The target is an IPT/TIG domain-containing protein from Rhizobium.

Target sequence: MSKDKAEAEVKIDSLDPDPVEAPLFANKNFKIVGHGFSNKDLEVFISTDKKGSNKISEIKMSIDGHTTTTDDFLMVIAKPELGAPMKTVLWVAVELNGKFQDAKEGFKVV

Starting minibinder sequence: SAAAVVRRLDEEAEDADQRRFVRRNRRPLEGWVAKQLAAGETEEELFEFLFRSIREGVRQMQEAAQ

The predicted pose of the binder on its target:
Amino acid sequence: MSKDKAEAEVKIDSLDPDPVEAPLFANKNFKIVGHGFSNKDLEVFISTDKKGSNKISEIKMSIDGHTTTTDDFLMVIAKPELGAPMKTVLWVAVELNGKFQDAKEGFKVV
Amino acid sequence: SAAAVVRRLDEEAEDADQRRFVRRNRRPLEGWVAKQLAAGETEEELFEFLFRSIREGVRQMQEAAQ
């Protein structure tokens, strides 16, 4: 079993916008830039830490559209619900086949 | 009080959709507000935050229904 950071197939280079400022109760579309996003079975979520160890269930995440056509970016939708942490900067994280790949700091509920 | 914040959201709702949102979610909103007040947030700050958030959420829902 290899370490996630050293051998990850999916990498997050940046968020667009940075930071992502997501309103409570509303959808926020944003872009994740990097590589490896053409892989199947990707999960995107918000975490309290850079290791993706604490997924925030009060921030619903989905991949926008079924037709990601490039490896270089991923369009996602976040919907913060009541109980989501606010006024703190959180991490956008990606798993591939249930295995943590990478995370990028820069998500905030506003 | 938490009830006062949510009552103000209801009273100041800009349309029926906002008012319906507040009324459907009254108990969870009051619970959340009470928790924030206990953590030291002010009623005015919590009202302004929730009012803005509900307005945007309802606005998006209305646009999607067009």

Nothing here was measured: all structures and effects on binding are computed predictions.

Would you expect P28Y, F49A, G57F and Q60F together to loosen this binder's hold on the target?

Result: Yes, the predicted hold loosens greatly, and no reliable binding mode emerges. In helix 3, the binder's Phe49 lies against target Leu24, Met86 and Val110, and Gln60 hydrogen-bonds to the backbone of target Asn27. The changes remove both side chains and add bulk at binder Pro28 and Gly57, which only graze the target. Any could be responsible, and the starting design remains the incumbent.

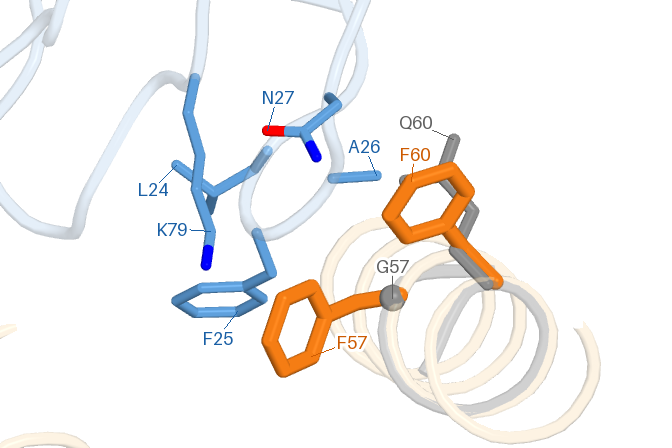
Q60F and G57F are overlaid on the earlier pose near target Phe25, Ala26 and Asn27, with old side chains gray, new ones orange and target residues blue. Throughout, dashed lines are the polar contacts of just the one model drawn; a bond that most other predictions lack is treated as absent in the text.

What does W32H do to the binder's predicted affinity?

Result: It lowers it sharply. The binder's Trp32, in helix 2, rests on target Leu82 and Met86, whereas the mutant finds no dependable pose. Histidine is smaller and more polar, and probably covers too little of this hydrophobic patch in the starting design.

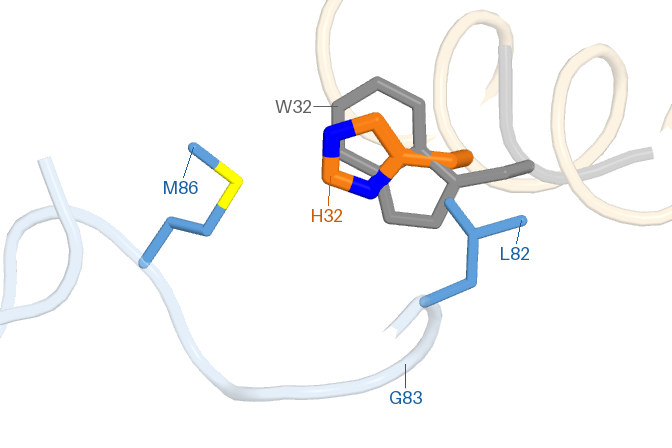
W32H is shown with target Leu82, Gly83 and Met86.

Does combining W32H, E41V, F49M and G57I damage the modelled interface?

Result: No, binding likely benefits, and this mutant becomes the incumbent. The binder's His32 keeps tryptophan's contacts with target Leu82 and Met86, adds Leu24 and Gly83, and hydrogen-bonds to the Gly83 backbone. In the binder's loop, Val41 trades a salt bridge with target Lys87 for packing against it. Binder Met49 keeps target Met86 and Val110 while exchanging Leu24 for Lys87, and binder Ile57 gives target Phe25 a hydrophobic partner that glycine could not.

Elsewhere, binder Lys35 and Gln36 gain hydrogen bonds to the backbones of target Gly83 and Ala84, respectively, while binder Gln60 loses its Asn27 bond. Since W32H alone does badly, histidine evidently depends on its companions, but no single change can take the credit.

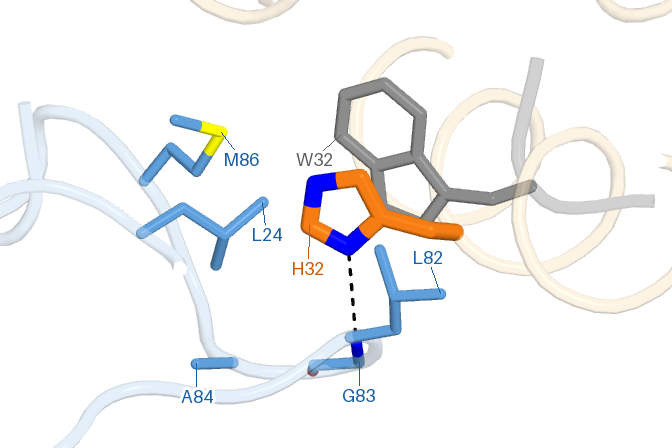
W32H is shown with target Leu24, Leu82, Gly83 and Met86.

Say whether Q36F raises predicted binding.

Result: It doesn't; it lowers it greatly, leaving no trustworthy pose. From helix 2, the binder's Gln36 hydrogen-bonds to the backbones of target Ala84 and Met86 and also lies against Met86. A phenyl ring cannot make those bonds, which suggests that this exposed backbone needs a polar partner.

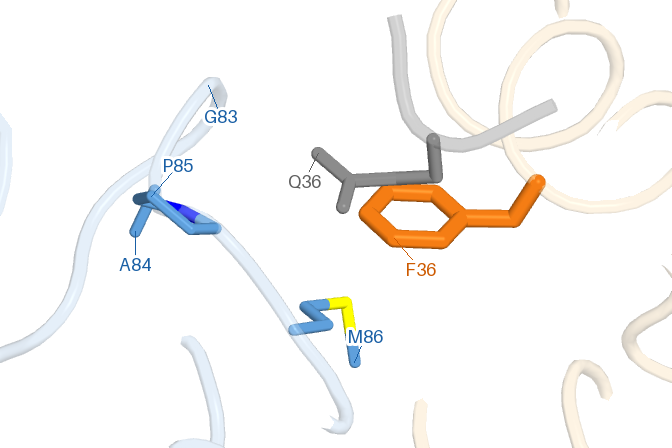
Q36F is shown with target Ala84, Pro85 and Met86.

May I ask whether the mutant with F21M, P28I, L29Y and I54V should bind worse than the incumbent?

Result: Yes, it is predicted to bind far worse. Binder Phe21 packs against target Phe25, but Met21 makes no lasting contact, and neither do Ile28 and Val54, whose predecessors only brush the target. Binder position 29 moves from target Leu82 to Phe25 on becoming tyrosine. Binder Leu50 and Ile57 gain some packing, but Lys35 and Gln36 lose their hydrogen bonds to the target's backbone, plausibly the greater cost.

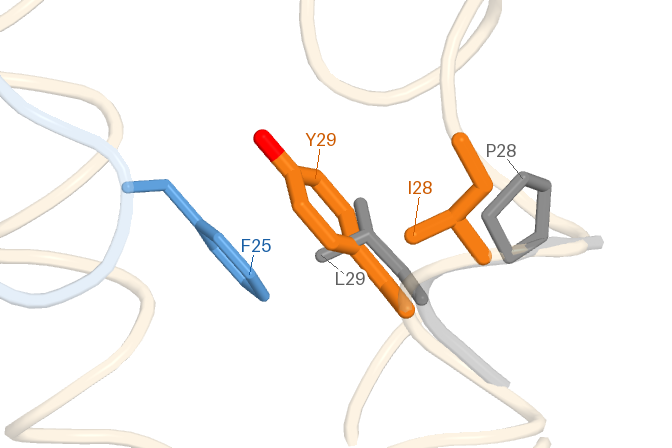
L29Y and P28I are shown near target Phe25, with the old binder overlaid on the new pose.

Is the mutant with Q36L, V41I, E45R and I57V expected to keep, gain or lose binding?

Result: It is likely to lose a great deal, and the model cannot place it reliably. Binder Leu36 lacks glutamine's hydrogen-bonding amide, and Arg45 puts a positive charge where Glu45 forms a salt bridge with target Lys87. Either could outweigh the modest size changes at binder positions 41 and 57, beside target Lys87 and Phe25.

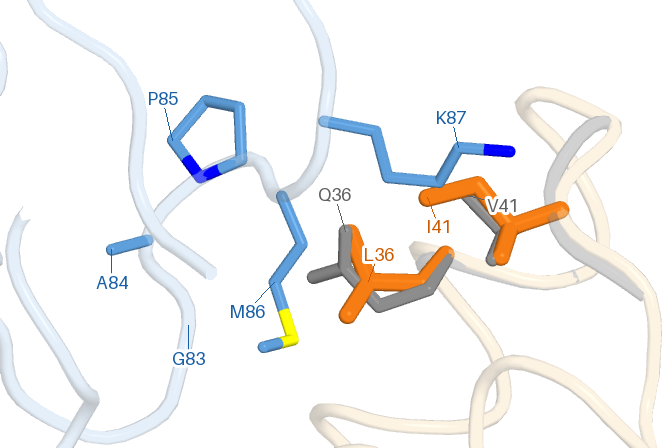
Q36L and V41I are overlaid on the earlier pose near target Ala84, Met86 and Lys87.

Would you expect H32Q, L46P, M49I and I57T to loosen the binder's hold?

Result: Yes, the modelled hold is far looser, with no convincing pose. The binder gives up the His32 ring beside target Leu82 and Gly83, the flexible Met49 beside Met86, and some hydrophobic cover for Phe25. Binder Leu46 hardly meets the target, but proline there may distort helix 3. These effects cannot be separated.

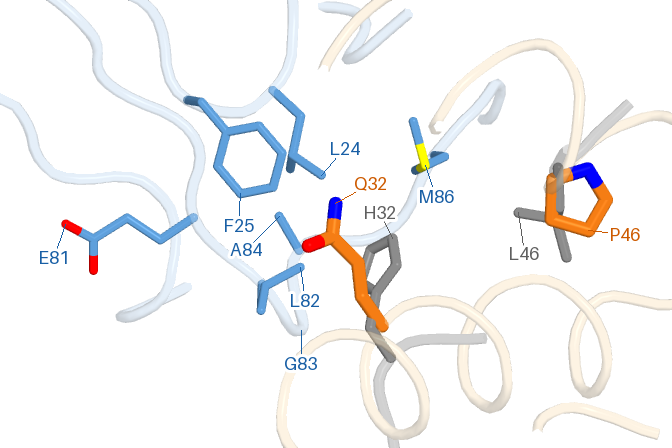
H32Q and L46P are overlaid on the earlier pose near target Leu82, Gly83 and Met86.

What does K35R do to computed affinity?

Result: It lowers it. In helix 2, the binder's Lys35 both hydrogen-bonds to the backbone of target Gly83 and packs against that residue. Arginine keeps the bond and the charge but loses the packing, perhaps because its broad tip fits less closely.

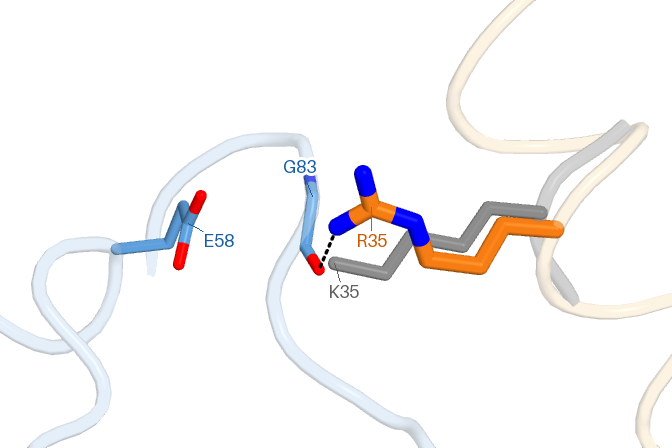
K35R is shown with target Glu58 and Gly83.

Can you tell me whether L50K damages the predicted interface?

Result: Yes, binding likely suffers severely, and no clear pose remains. The binder's Leu50, in helix 3, only skims target Leu24, so lost contacts do not explain this. Lysine may bring a charge into hydrophobic surroundings or disturb the binder's own packing.

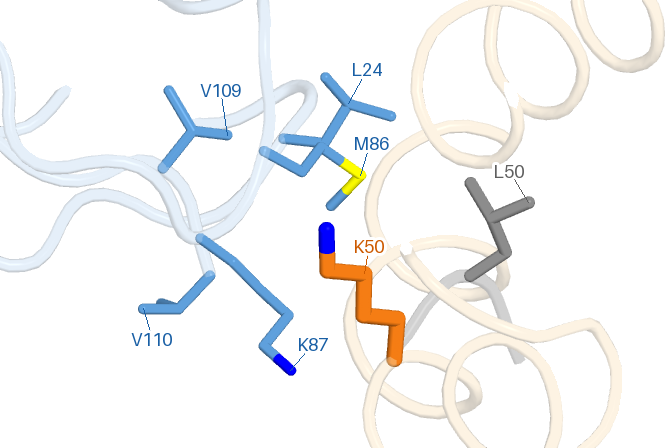
L50K is overlaid on the earlier pose near target Leu24, Met86 and Val110.

Say whether P28W, L29V, H32S and K35D together raise predicted binding.

Result: They don't; it falls steeply, and the binder's placement becomes uncertain. All four lie in helix 2, facing target Leu82 and Gly83. Binder Val29 and Ser32 offer less packing surface, Asp35 cannot donate lysine's hydrogen bond, and Trp28 adds bulk at a marginal contact. Each may contribute.

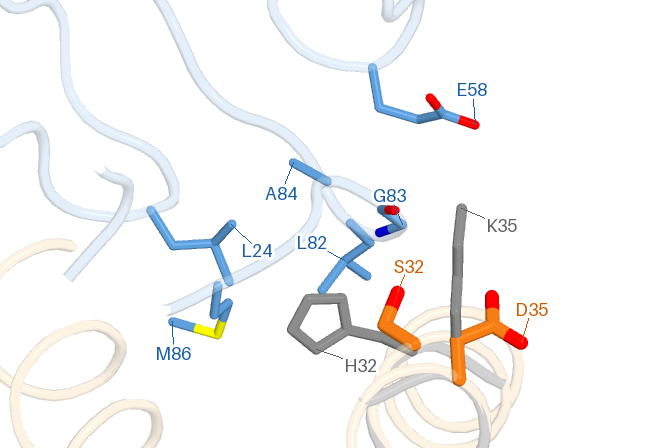
H32S and K35D are overlaid on the earlier pose near target Glu58, Leu82 and Gly83.

Should the mutant with Q36K, E45N, M49V and I57V bind worse than the incumbent?

Result: Yes, far worse in the model, which settles on no pose. Binder Lys36 may not reproduce glutamine's bonds to target Ala84 and Met86, and neutral Asn45 cannot form the salt bridge with target Lys87. The two valines also shorten the binder's reach toward target Met86, Val110 and Phe25.

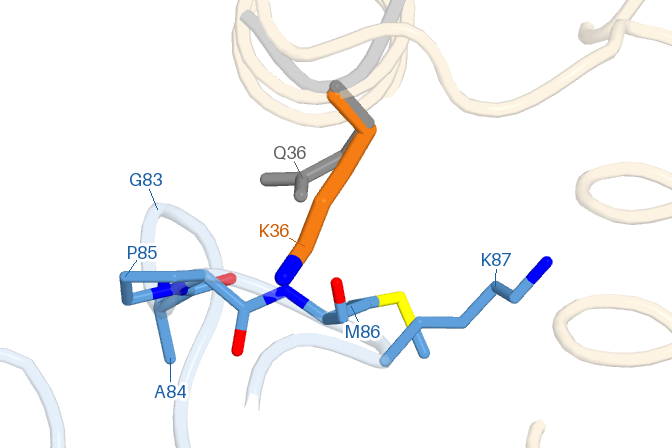
Q36K is overlaid on the earlier pose near target Ala84, Met86 and Lys87.

Is the mutant with P28D, L29M, Q36M and M49G expected to keep, gain or lose binding?

Result: It is likely to lose heavily, and has no credible pose. Binder Met36 lacks the amide that bonds to the target's backbone, while Gly49 leaves nothing to cover target Met86 and Val110 and may weaken helix 3. The part played by binder Asp28 and Met29, near target Leu82, is unclear.

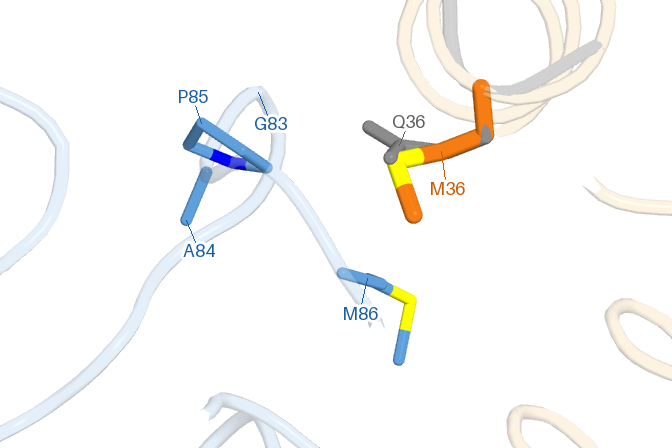
Q36M is overlaid on the earlier pose near target Ala84, Pro85 and Met86.

Would you expect S53I to loosen the binder's hold?

Result: Yes, the predicted hold weakens drastically, with no well-defined pose. The binder's Ser53, in helix 3, sits against target Leu24 and Phe25. Although these neighbours are hydrophobic, isoleucine branches close to the backbone and may be the wrong shape for the space.

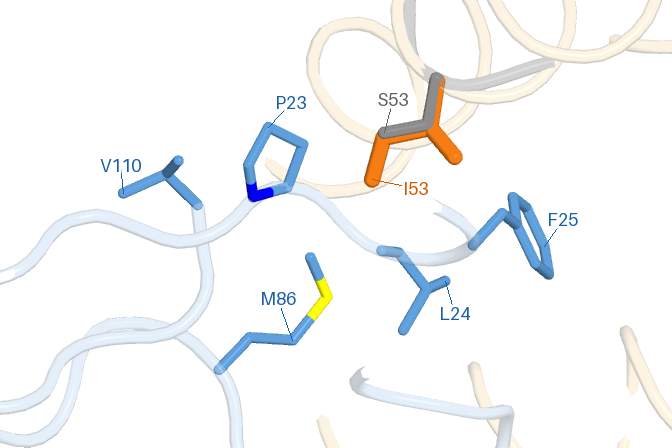
S53I is overlaid on the earlier pose near target Pro23, Leu24 and Phe25.

What does S53N do to predicted affinity?

Result: It raises it, and this mutant becomes the incumbent. Binder Asn53 keeps serine's contacts with target Leu24 and Phe25 and also reaches Pro23. It makes no modelled hydrogen bond to the target, so the gain probably reflects fit: asparagine extends further than serine without isoleucine's early branch.

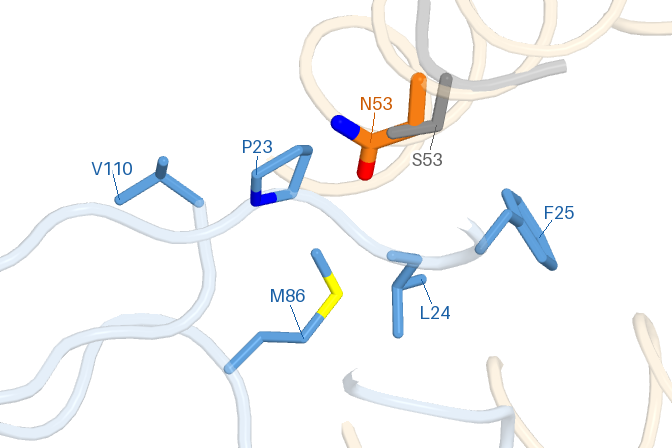
S53N is shown with target Pro23, Leu24 and Phe25.

Does E45L damage the modelled interface?

Result: Yes, binding likely suffers greatly, and the pose becomes unreliable. The binder's Glu45, in helix 3, both lies against target Lys87 and pairs with its charge. Leucine could supply only the packing, which points to the salt bridge as the important part.

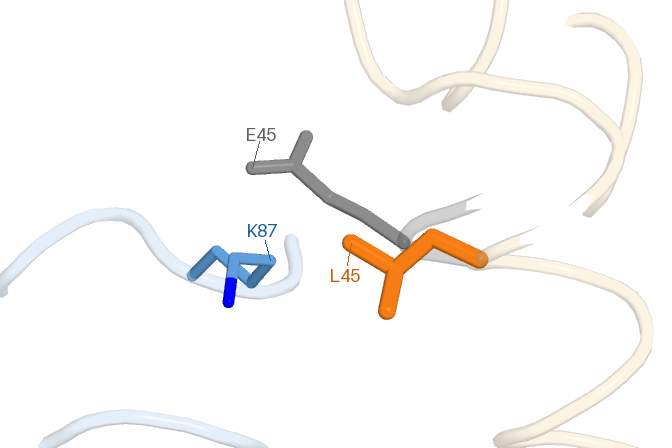
E45L is shown with target Lys87.

Say whether H32R raises predicted binding.

Result: It doesn't; it lowers it sharply, leaving no convincing pose. The binder's His32 nestles among target Leu24, Leu82, Gly83 and Met86 while bonding to the Gly83 backbone. Arginine can donate hydrogen bonds too, but its long, charged side chain probably suits this largely hydrophobic site poorly.

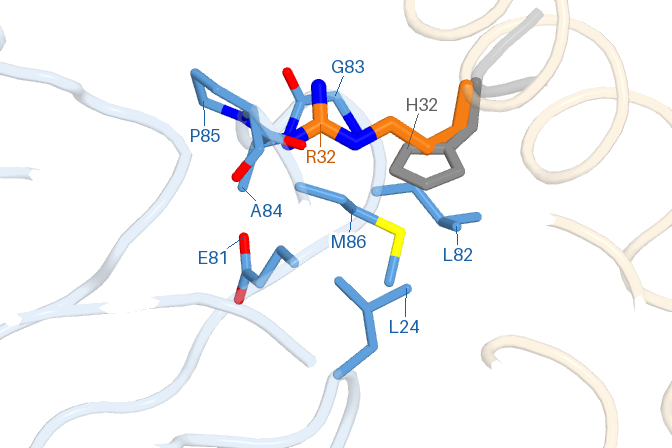
H32R is overlaid on the earlier pose near target Leu24, Leu82, Gly83 and Met86.

May I ask whether the M49Y mutant should bind worse than the incumbent?

Result: Yes, it is predicted to bind far worse. Binder Tyr49 keeps methionine's packing on target Met86 and Val110, adds Leu24, and hydrogen-bonds to the Leu24 and Val110 backbones. Binder Pro28 also gains contact with target Leu82. However, binder Arg52 loses its bond to the target's Val110 backbone, while His32 and Glu45 lose packing on target Gly83 and Lys87. Tyrosine seems to make its contacts at its neighbours' expense.

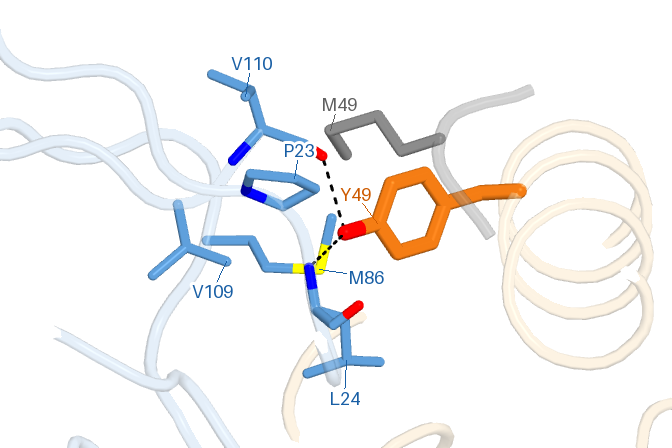
M49Y is shown with target Leu24, Met86 and Val110.

Is the mutant with F21L, L29F, H32L and E45Y expected to keep, gain or lose binding?

Result: It is likely to lose a great deal, with no dependable pose. Binder Leu32 cannot hydrogen-bond to target Gly83, and Tyr45 cannot pair with the charge on target Lys87. Binder Leu21 and Phe29 also reshape the contacts with target Phe25 and Leu82, so the cause is not isolated.

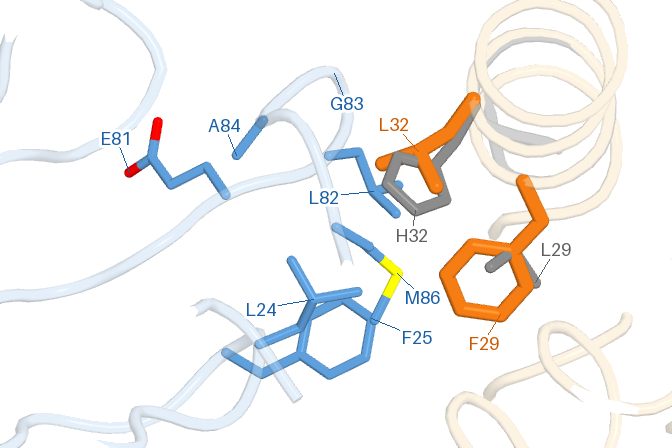
H32L and L29F are overlaid on the earlier pose near target Phe25, Leu82 and Gly83.

The best design overall carries W32H, E41V, F49M, S53N and G57I. It is predicted to bind far better than the starting design, through a confidently modelled interface.

Final sequence: SAAAVVRRLDEEAEDADQRRFVRRNRRPLEGHVAKQLAAGVTEEELFEMLFRNIREIVRQMQEAAQ

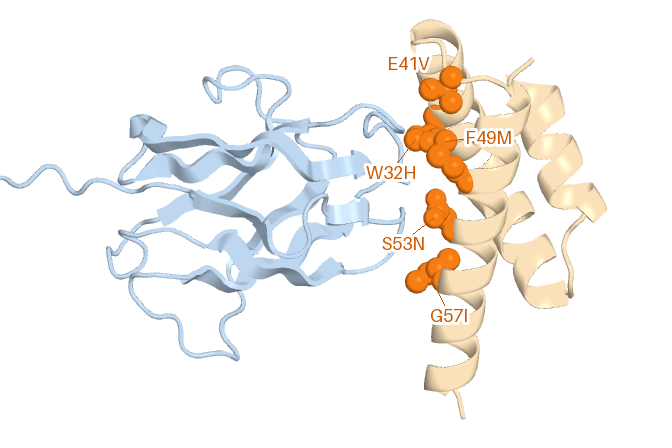
The final complex is shown with the target pale blue, the binder pale orange and the side chains that differ from the start as orange spheres.

The predictions favor a binder that covers the target's hydrophobic loop residues while hydrogen-bonding to the backbone beside them. On binder helix 2, that means hydrophobic Phe21 and Leu29 against target Phe25 and Leu82, with His32, Lys35 and Gln36 bonding to target Gly83, Ala84 and Met86. Histidine is favored only alongside the changes it arrives with. On helix 3, it means acidic Glu45 for target Lys87, flexible Met49 over Met86 and Val110, Arg52 for the Val110 backbone, compact Asn53 against Pro23, Leu24 and Phe25, and hydrophobic Ile57 on Phe25.

The predictions disfavor replacing binder Gln36 or Glu45 with hydrophobic residues, and placing arginine at 32 or 35, tyrosine at 49, lysine at 50 or isoleucine at 53. Added contacts appear to help only when the surrounding hydrogen bonds and packing survive.